A lysine, set between an alanine and a methionine on an exposed strand, is the landmark of this site on archaeal elongation factor 1-beta. Beside the strand runs a helix rich in polar and charged side chains, and the binder, a 120-residue nanobody, reaches both. All structures and outcomes here are a model's predictions, plausible but never checked by measurement.

Target sequence: MGEVIVTIKILPEDSAININQLKERVNSKLDKICKVAKMEVQEIAFGLKAVKAQVIIPDAEGEIDKVESSITGIEGVGQVDTEDMSLL

Starting nanobody: QVQLQESGGGLVQPGGSLRLSCAASGSTFSTITMGWYRQDPGKGRELVALITYHGFTVYAGSVKGRFTISRDNAKNTVYLEMSSLKPEDTAVYYCNANDVYSESDETDFWGQGTQVTVSS

Co-folded model of the target and the binder:
């Protein structure tokens, strides 16, 4: 059973949300369900910031959906985009 | 802010071994995930091995069973023990550190790279 490395961009629901507090909430959730390789804050046009997470999960049916659903349920998360997925 | 110093690269014969070291200095290291990436000419950096701040390890399939990553938290240093080296392992190896719990926008840090060449 192989693993995949996945890059996920998380946009806050509202530009007033503290991006580092959002990152902490995202990291806390992800740390319970997968291996977290990186957590970053990425500045987007218009002075907006997003959380960028890089995680390692099993290459198996349902694993990416579980991660995305978990992030979507976090307070303050607006949009979740999987940007890249690569087999290890 | 984290600064990274790599060492241990060099020229080795096929089947040989090398040990790469990367010392991290700066702020809090107990929350830092560290790893090694390598870069072939004309390509992006690819993950070789990663060790999380919890101590969990991850390996690229091409190195699994031949490379071992470890960390010495007292020295804030990560090691990559490379054995059974192949010409395909020739690359510049970069140390990476990501402070997963940092309250700063700058959380991802890279070393300068160290050349590993596997050749007769």
């Amino acid at each position: 059973m192989g693993e995949v490395i996945v890059t996920i961009k998380i946009l806050p629901e509202d530009s007033a949300i503290n991006i580092n507090q959002l990152k902490e909430r995202v990291n806390s959730k992800l740390d319970k369900i997968c291996k977290v390789a990186k957590m970053e804050v990425q500045e987007i046009a218009f002075g907006l910031k997003a959380v960028k997470a890089q995680v390692i999960i099993p290459d198996a049916e349902g694993e990416i959906d579980k991660v995305e659903s978990s992030i979507t349920g976090i307070e303050g998360v607006g949009q979740v985009d999987t940007e890249d997925m690569s087999l290890l | 802010q984290v600064q990274l110093q790599e060492s241990g690269g060099g020229l080795v014969q096929p089947g040989g071994s090398l040990r790469l070291s990367c010392a991290a200095s700066g702020s809090t290291f107990s929350t830092i995930t560290m790893g090694w990436y390598r870069q072939d000419p004309g390509k992006g950096r690819e993950l070789v091995a990663l060790i999380t701040y919890h101590g969990f390890t991850v390996y690229a399939g091409s190195v699994k069973g031949r490379f071992t990553i470890s960390r010495d938290n007292a020295k804030n240093t990560v090691y990559l023990e490379m054995s059974s080296l192949k010409p395909e392992d020739t690359a510049v190896y970069y140390c990476n550190a990501n402070d997963v719990y940092s309250e700063s926008d700058e959380t991802d840090f890279w070393g300068q790279g160290t050349q590993v060449t596997v050749s007769s």

Numbering runs sequentially along each chain, with no antibody scheme. At the start, the binder's CDR2 lies against the target's Asp31, Lys35, Ala37 and Ile56. CDR3 follows the target's strand from Lys38 to Val41 and reaches the helix at Asn20, Lys23 and Asn27. Each variant is made from the running best, initially this starting design, and every substitution is in the binder.

Bottom line on glycine in place of both Asn98 and Asp108: far poorer predicted binding. Both CDR3 residues pack against the target's Lys38. Asn98 also hydrogen-bonds to the backbone of the target's Met39, while Asp108 forms a salt bridge with the lysine. The model cannot place this variant reliably, plausibly because glycine removes those interactions and loosens the loop.

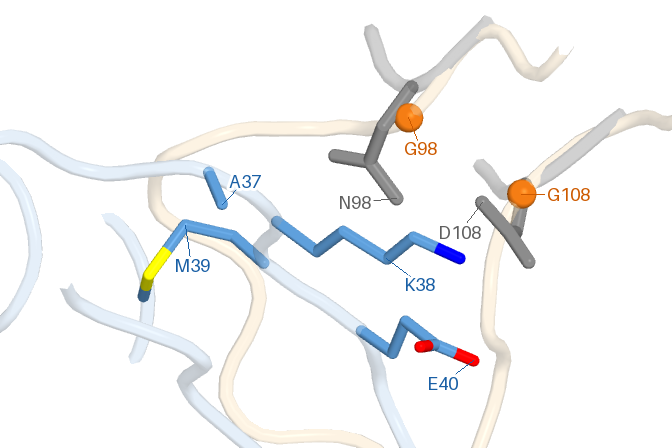
Glycines at 98 and 108, laid onto the earlier pose near the target's Lys38 and Met39, with old side chains gray, new ones orange and target residues blue. The close-ups each come from a single predicted structure, whose polar contacts are dashed; the description keeps to bonds found in a majority of the models.

When glutamine in place of Val58 and leucine in place of Tyr101 are modeled, the complex is greatly destabilized. Val58, in CDR2, packs on the target's Lys35 and Ile56, and Tyr101, in CDR3, rests on the target's Asn27. No dependable pose emerges. A polar amide may suit the greasy valine contact poorly, but the leucine could equally be responsible.

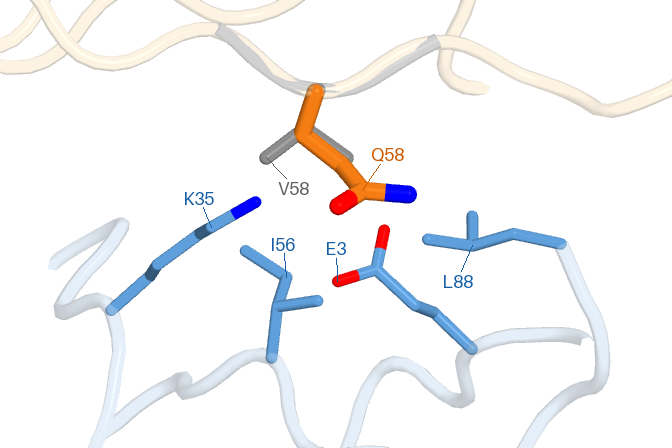
Glutamine in place of Val58, laid onto the earlier pose near the target's Lys35 and Ile56.

The complex bearing aspartate in place of Asn98 is likely far looser than with the running best. Its pose is uncertain, although the side chain has hardly changed shape. Asparagine can donate a hydrogen bond to a backbone carbonyl and aspartate cannot, so the link to the target's Met39 may be lost. The new charge would also sit near the target's Glu40, perhaps outweighing any attraction to Lys38.

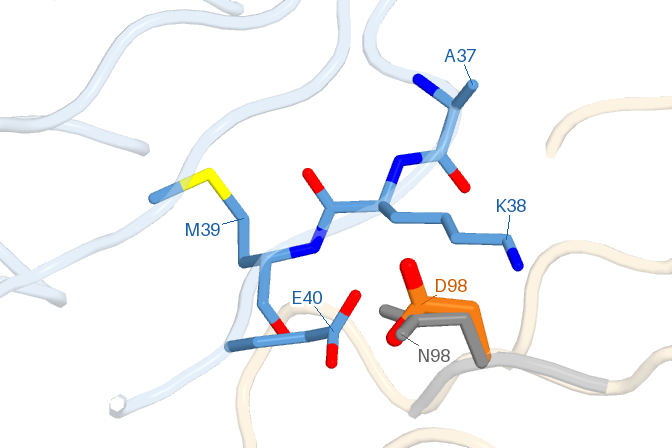
Aspartate in place of Asn98, laid onto the earlier pose beside the target's Lys38, Met39 and Glu40.

With serine in place of Asn96 and glutamate in place of Asp108, the predicted affinity is seemingly much lower. Asn96, at the base of CDR3, only grazes the target's Lys38, whereas Asp108 pairs with it while lying close to the target's Glu40. The model finds no convincing arrangement. Glutamate keeps the charge, but its extra length might misplace it between those opposite charges.

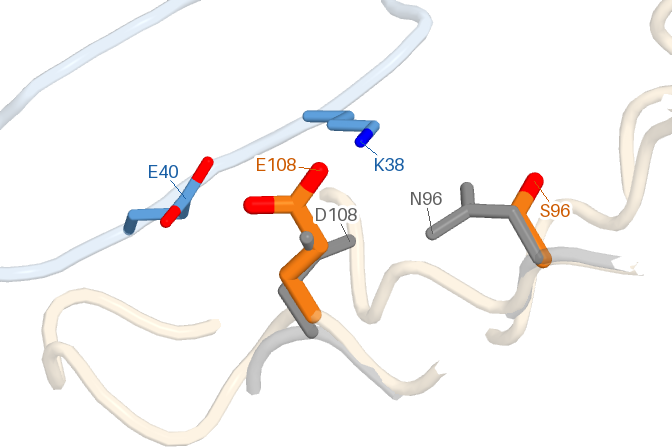
Serine at 96 and glutamate at 108, laid onto the earlier pose near the target's Lys38 and Glu40.

Isoleucine in place of Thr33, again with glutamate in place of Asp108, produces much looser predicted binding. Thr33, in CDR1, packs on the target's Ala37, where a larger residue might not fit. The docking is again unresolved. Suspicion falls on the glutamate shared with the previous variant, though it is never tested alone.

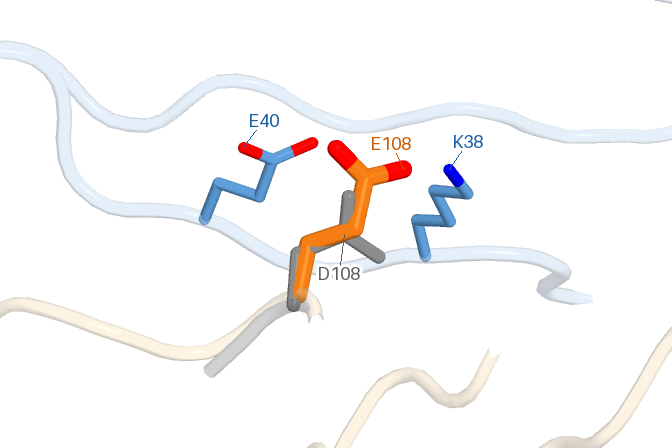
Glutamate in place of Asp108, laid onto the earlier pose by the target's Lys38 and Glu40.

Bottom line on arginine in place of Tyr101: improved predicted binding. The tyrosine packs on the target's Asn27, whereas arginine forms a salt bridge with Glu24, about a turn away on the same helix. The binder's His54 also gains packing against the target's Asp31. A long, positive side chain appears to make better use of this polar surface, and the variant becomes the running best.

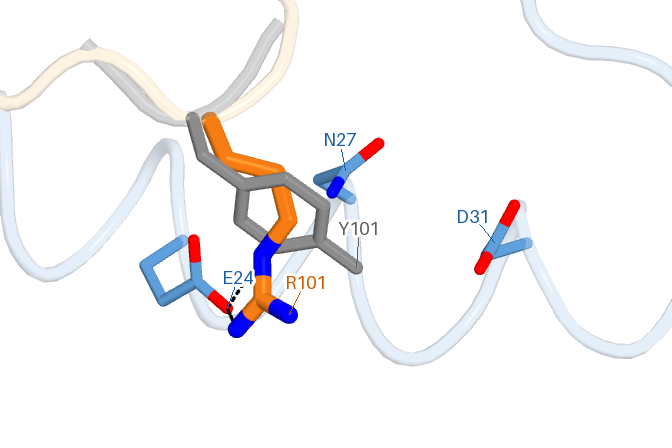
Arginine in place of Tyr101, with the target's Glu24, Asn27 and Asp31.

When aspartate in place of Glu103 is modeled, the complex is essentially unaffected. Either residue at this CDR3 position hydrogen-bonds to the target's Asn20 through its backbone, which probably explains why side-chain length matters little. Glu103 stays.

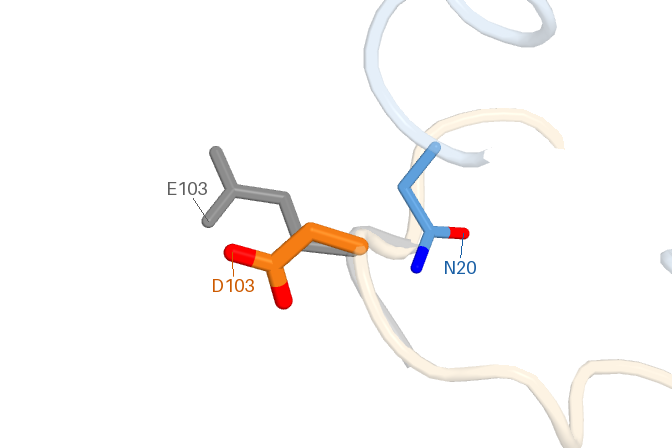
Aspartate in place of Glu103, beside the target's Asn20.

The complex bearing valine in place of Tyr59 is likely looser than with the running best. This CDR2 tyrosine only brushes the target's Leu88, and valine makes no steady contact. Elsewhere, the binder's Leu50 shifts from the target's Ala37 to Ile56, and the binder's Asp105 stops packing on the target's Val41. That suggests the tyrosine helps position the binder indirectly, and it is retained.

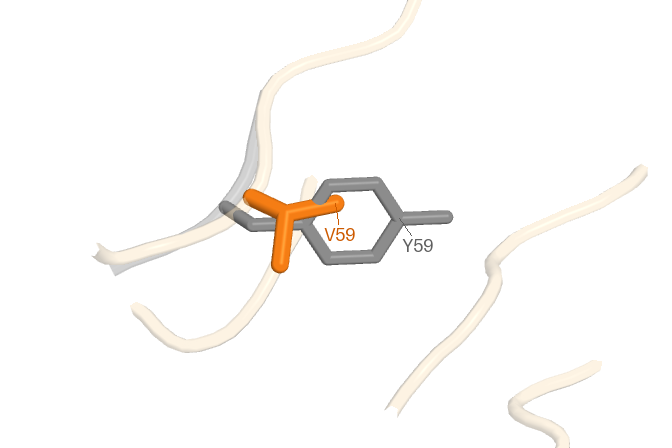
Valine in place of Tyr59, with no target residue close enough to be drawn.

With lysine in place of His54, the predicted affinity is seemingly the same as that of the running best. The CDR2 histidine packs on the target's Asp31 and hydrogen-bonds to it; lysine keeps the packing and makes a salt bridge instead. Trading one polar interaction for another may gain little where water competes for both. His54 stays.

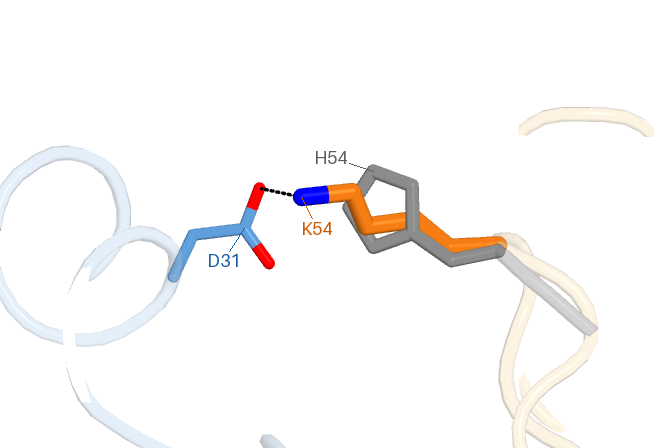
Lysine in place of His54, next to the target's Asp31.

Isoleucine in place of Val58 produces far looser predicted binding. Valine packs on the target's Ile56, and with just one more carbon the model no longer settles on a pose. Both side chains are hydrophobic and beta-branched, so the likeliest reading is that space here is very tight.

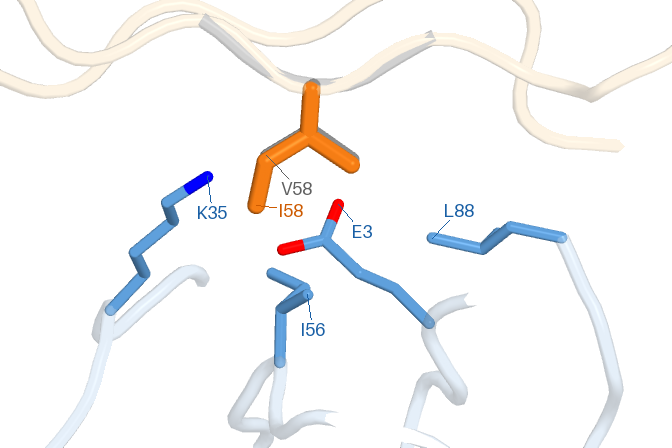
Isoleucine in place of Val58, laid onto the earlier pose among the target's Glu3, Lys35, Ile56 and Leu88.

Bottom line on proline in place of Thr57 and serine in place of Thr107: improved predicted binding. In CDR2, the threonine's backbone hydrogen bond to the target's Lys35 gives way to a glancing contact from proline. In CDR3, serine preserves the hydrogen bond to the backbone of the target's Met39. These contacts do not explain the gain. Proline may stiffen its loop, or serine may fit more easily, but neither can be credited alone. Both join the running best.

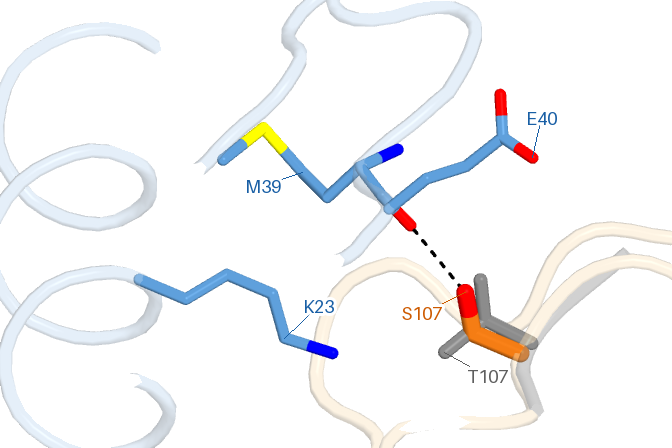
Serine in place of Thr107, near the target's Lys23, Met39 and Glu40.

When phenylalanine in place of Ser107 is modeled, the complex is severely destabilized. No trustworthy pose remains. Serine and threonine both offer a hydroxyl to the backbone of the target's Met39, whereas phenylalanine has none and probably crowds the approach to the strand.

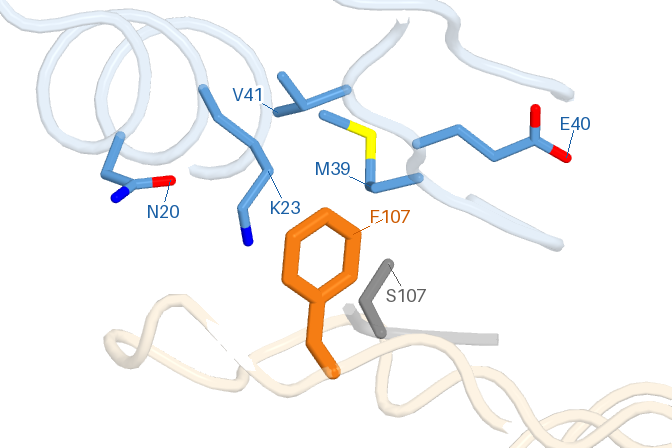
Phenylalanine in place of Ser107, with the target's Lys23, Met39, Glu40 and Val41.

The complex bearing glutamate in place of Arg101 and valine in place of Asp108 is likely far looser than with the running best. The original residues form salt bridges with the target's Glu24 and Lys38, respectively. Glutamate would face a like charge and valine cannot pair with lysine, so either could account for the model's failure to dock the variant with confidence.

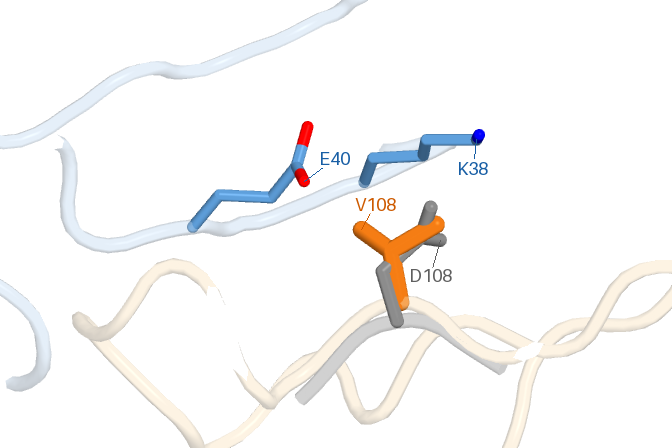
Valine in place of Asp108, laid onto the earlier pose near the target's Lys38 and Glu40.

With alanine in place of Asn98 and glycine in place of Ser104, the predicted affinity is seemingly far lower. Ser104, in CDR3, only skims the target's Asn20 and Lys23, while Asn98 engages its Lys38 and Met39. The variant's placement is uncertain. Alanine, like glycine and aspartate before it, lacks the amide that presumably holds the strand, although added flexibility at 104 could contribute.

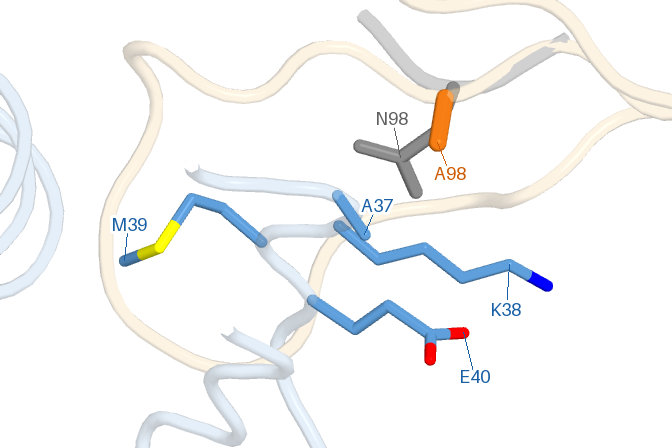
Alanine in place of Asn98, laid onto the earlier pose by the target's Ala37, Lys38 and Met39.

Glutamate in place of Thr52, together with isoleucine in place of Val58, produces much looser predicted binding. Thr52, in CDR2, lies at the fringe of the target's Lys35 and Val36, and Val58 meets the target's Ile56. No reliable pose results. Since the isoleucine does this by itself, all we learn about the glutamate is that it offers no rescue.

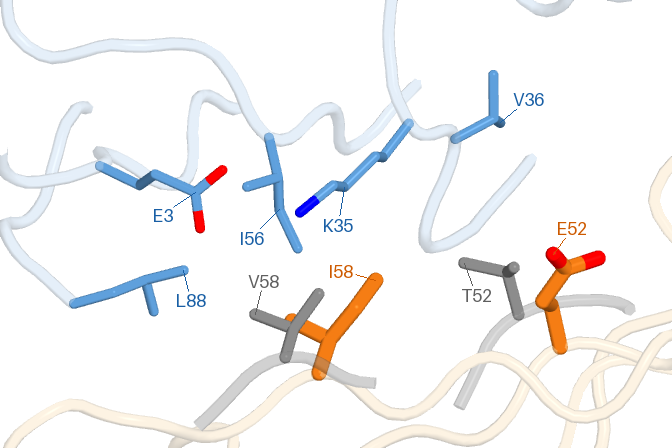
Glutamate at 52 and isoleucine at 58, with the target's Lys35, Val36 and Ile56.

Bottom line on isoleucine in place of Phe56 and arginine in place of Ser104: improved predicted binding. The new CDR2 isoleucine packs on the target's Lys35, as the ring does, and arginine remains as marginal to the target's Asn20 and Lys23 as serine. The binder's Val100 even loses a contact with the target's Lys38. The contacts therefore leave the gain unexplained, and it cannot be assigned to either substitution. Both are carried forward.

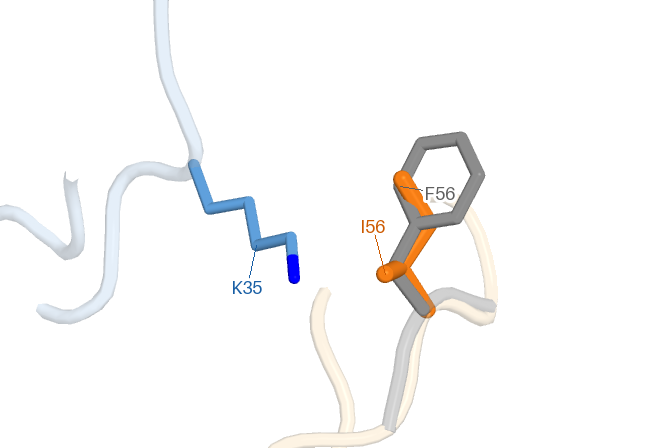
Isoleucine in place of Phe56, against the target's Lys35.

When tryptophan in place of Val58 and asparagine in place of Arg101 are modeled, the complex is strongly destabilized. The model cannot seat this variant with any certainty. Tryptophan is presumably too large for the space by the target's Ile56, and short, neutral asparagine cannot keep the salt bridge to the target's Glu24.

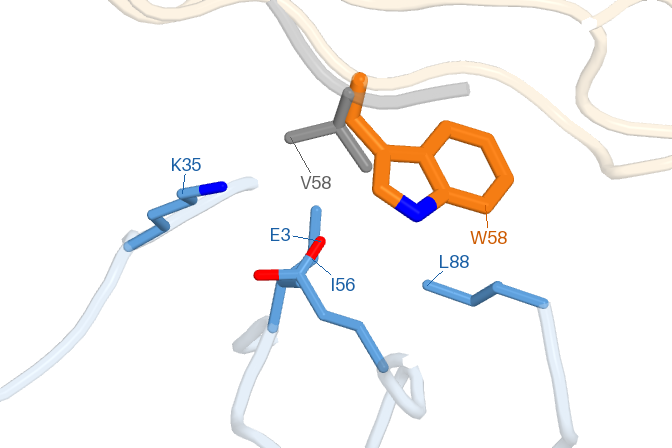
Tryptophan in place of Val58, with the target's Glu3, Lys35, Ile56 and Leu88.

The complex bearing arginine in place of Val58 and phenylalanine in place of Asp105 is likely far looser than with the running best. Asp105, in CDR3, hydrogen-bonds to the target's Asn20, packs on its Val41 and forms a salt bridge with its Lys49. Phenylalanine cannot supply the polar interactions, and arginine brings bulk and charge to the contact with the target's Ile56. Either might explain why the pose is unresolved.

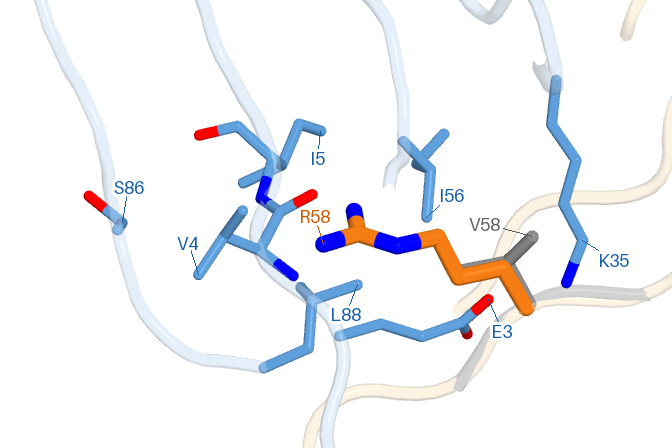
Arginine in place of Val58, laid onto the earlier pose near the target's Glu3, Ile5, Lys35 and Ile56.

With asparagine in place of Ile56 and phenylalanine in place of Arg101, the predicted affinity is seemingly lower than that of the running best. Asparagine still packs on the target's Lys35, but phenylalanine gives up the salt bridge to the target's Glu24 and hardly reaches Asn27. The binder's Tyr53 gains packing on the target's Asp31, while the binder's Leu50 loses the target's Ala37. The missing charge pair is a plausible cause, consistent with arginine outdoing tyrosine, though asparagine may share the blame.

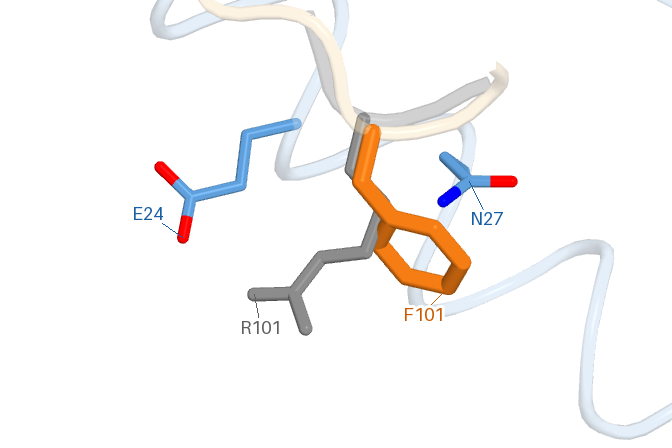
Phenylalanine in place of Arg101, near the target's Glu24 and Asn27.

The best design overall thus carries isoleucine in place of Phe56, proline in place of Thr57, arginine in place of both Tyr101 and Ser104, and serine in place of Thr107. It is predicted to bind far better than the starting nanobody, with a confidently modeled interface.

Final nanobody: QVQLQESGGGLVQPGGSLRLSCAASGSTFSTITMGWYRQDPGKGRELVALITYHGIPVYAGSVKGRFTISRDNAKNTVYLEMSSLKPEDTAVYYCNANDVRSERDESDFWGQGTQVTVSS

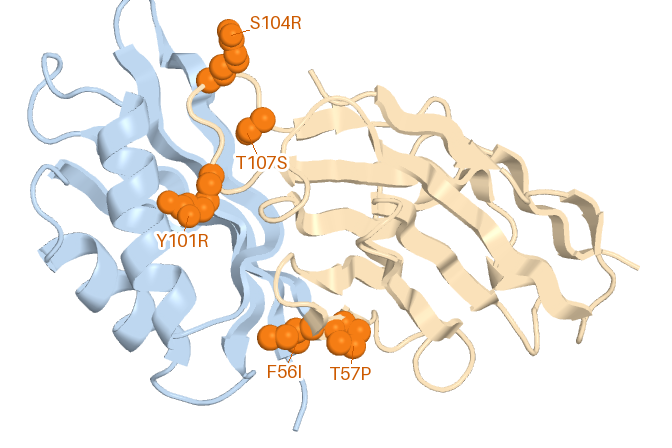
The whole final complex, with the target pale blue, the binder pale orange and the side chains that differ from the start as orange spheres.

The predictions favor a binder whose CDR3 holds the target's strand with compact polar side chains: asparagine at 98 and serine or threonine at 107 for the backbone of Met39, with Val100 packing on that methionine. Around them, they favor complementary charges, with the binder's Asp108 facing the target's Lys38, Asp105 facing Lys49 and Arg101 facing Glu24. Of these, only the arginine's benefit is shown by a single substitution.

On the other side of the interface, the predictions favor modest packing residues: the binder's Val58 against the target's Ile56, Thr33 and Leu50 at the target's Ala37, and isoleucine at 56 along the target's Lys35. The target's Asp31 takes hydrogen bonds from the binder's Tyr53 and His54, and its Gln54 takes one from the framework residue Tyr37. Lysine at binder position 54 and aspartate at 103 appear tolerated.

The substitutions to avoid, by the same predictions, are anything larger than valine at 58, loss of the amide at 98, an aromatic ring at 107 and valine in place of Tyr59. Replacing Asp105, Asp108 or Arg101 also looks risky, although those replacements always come paired with another substitution.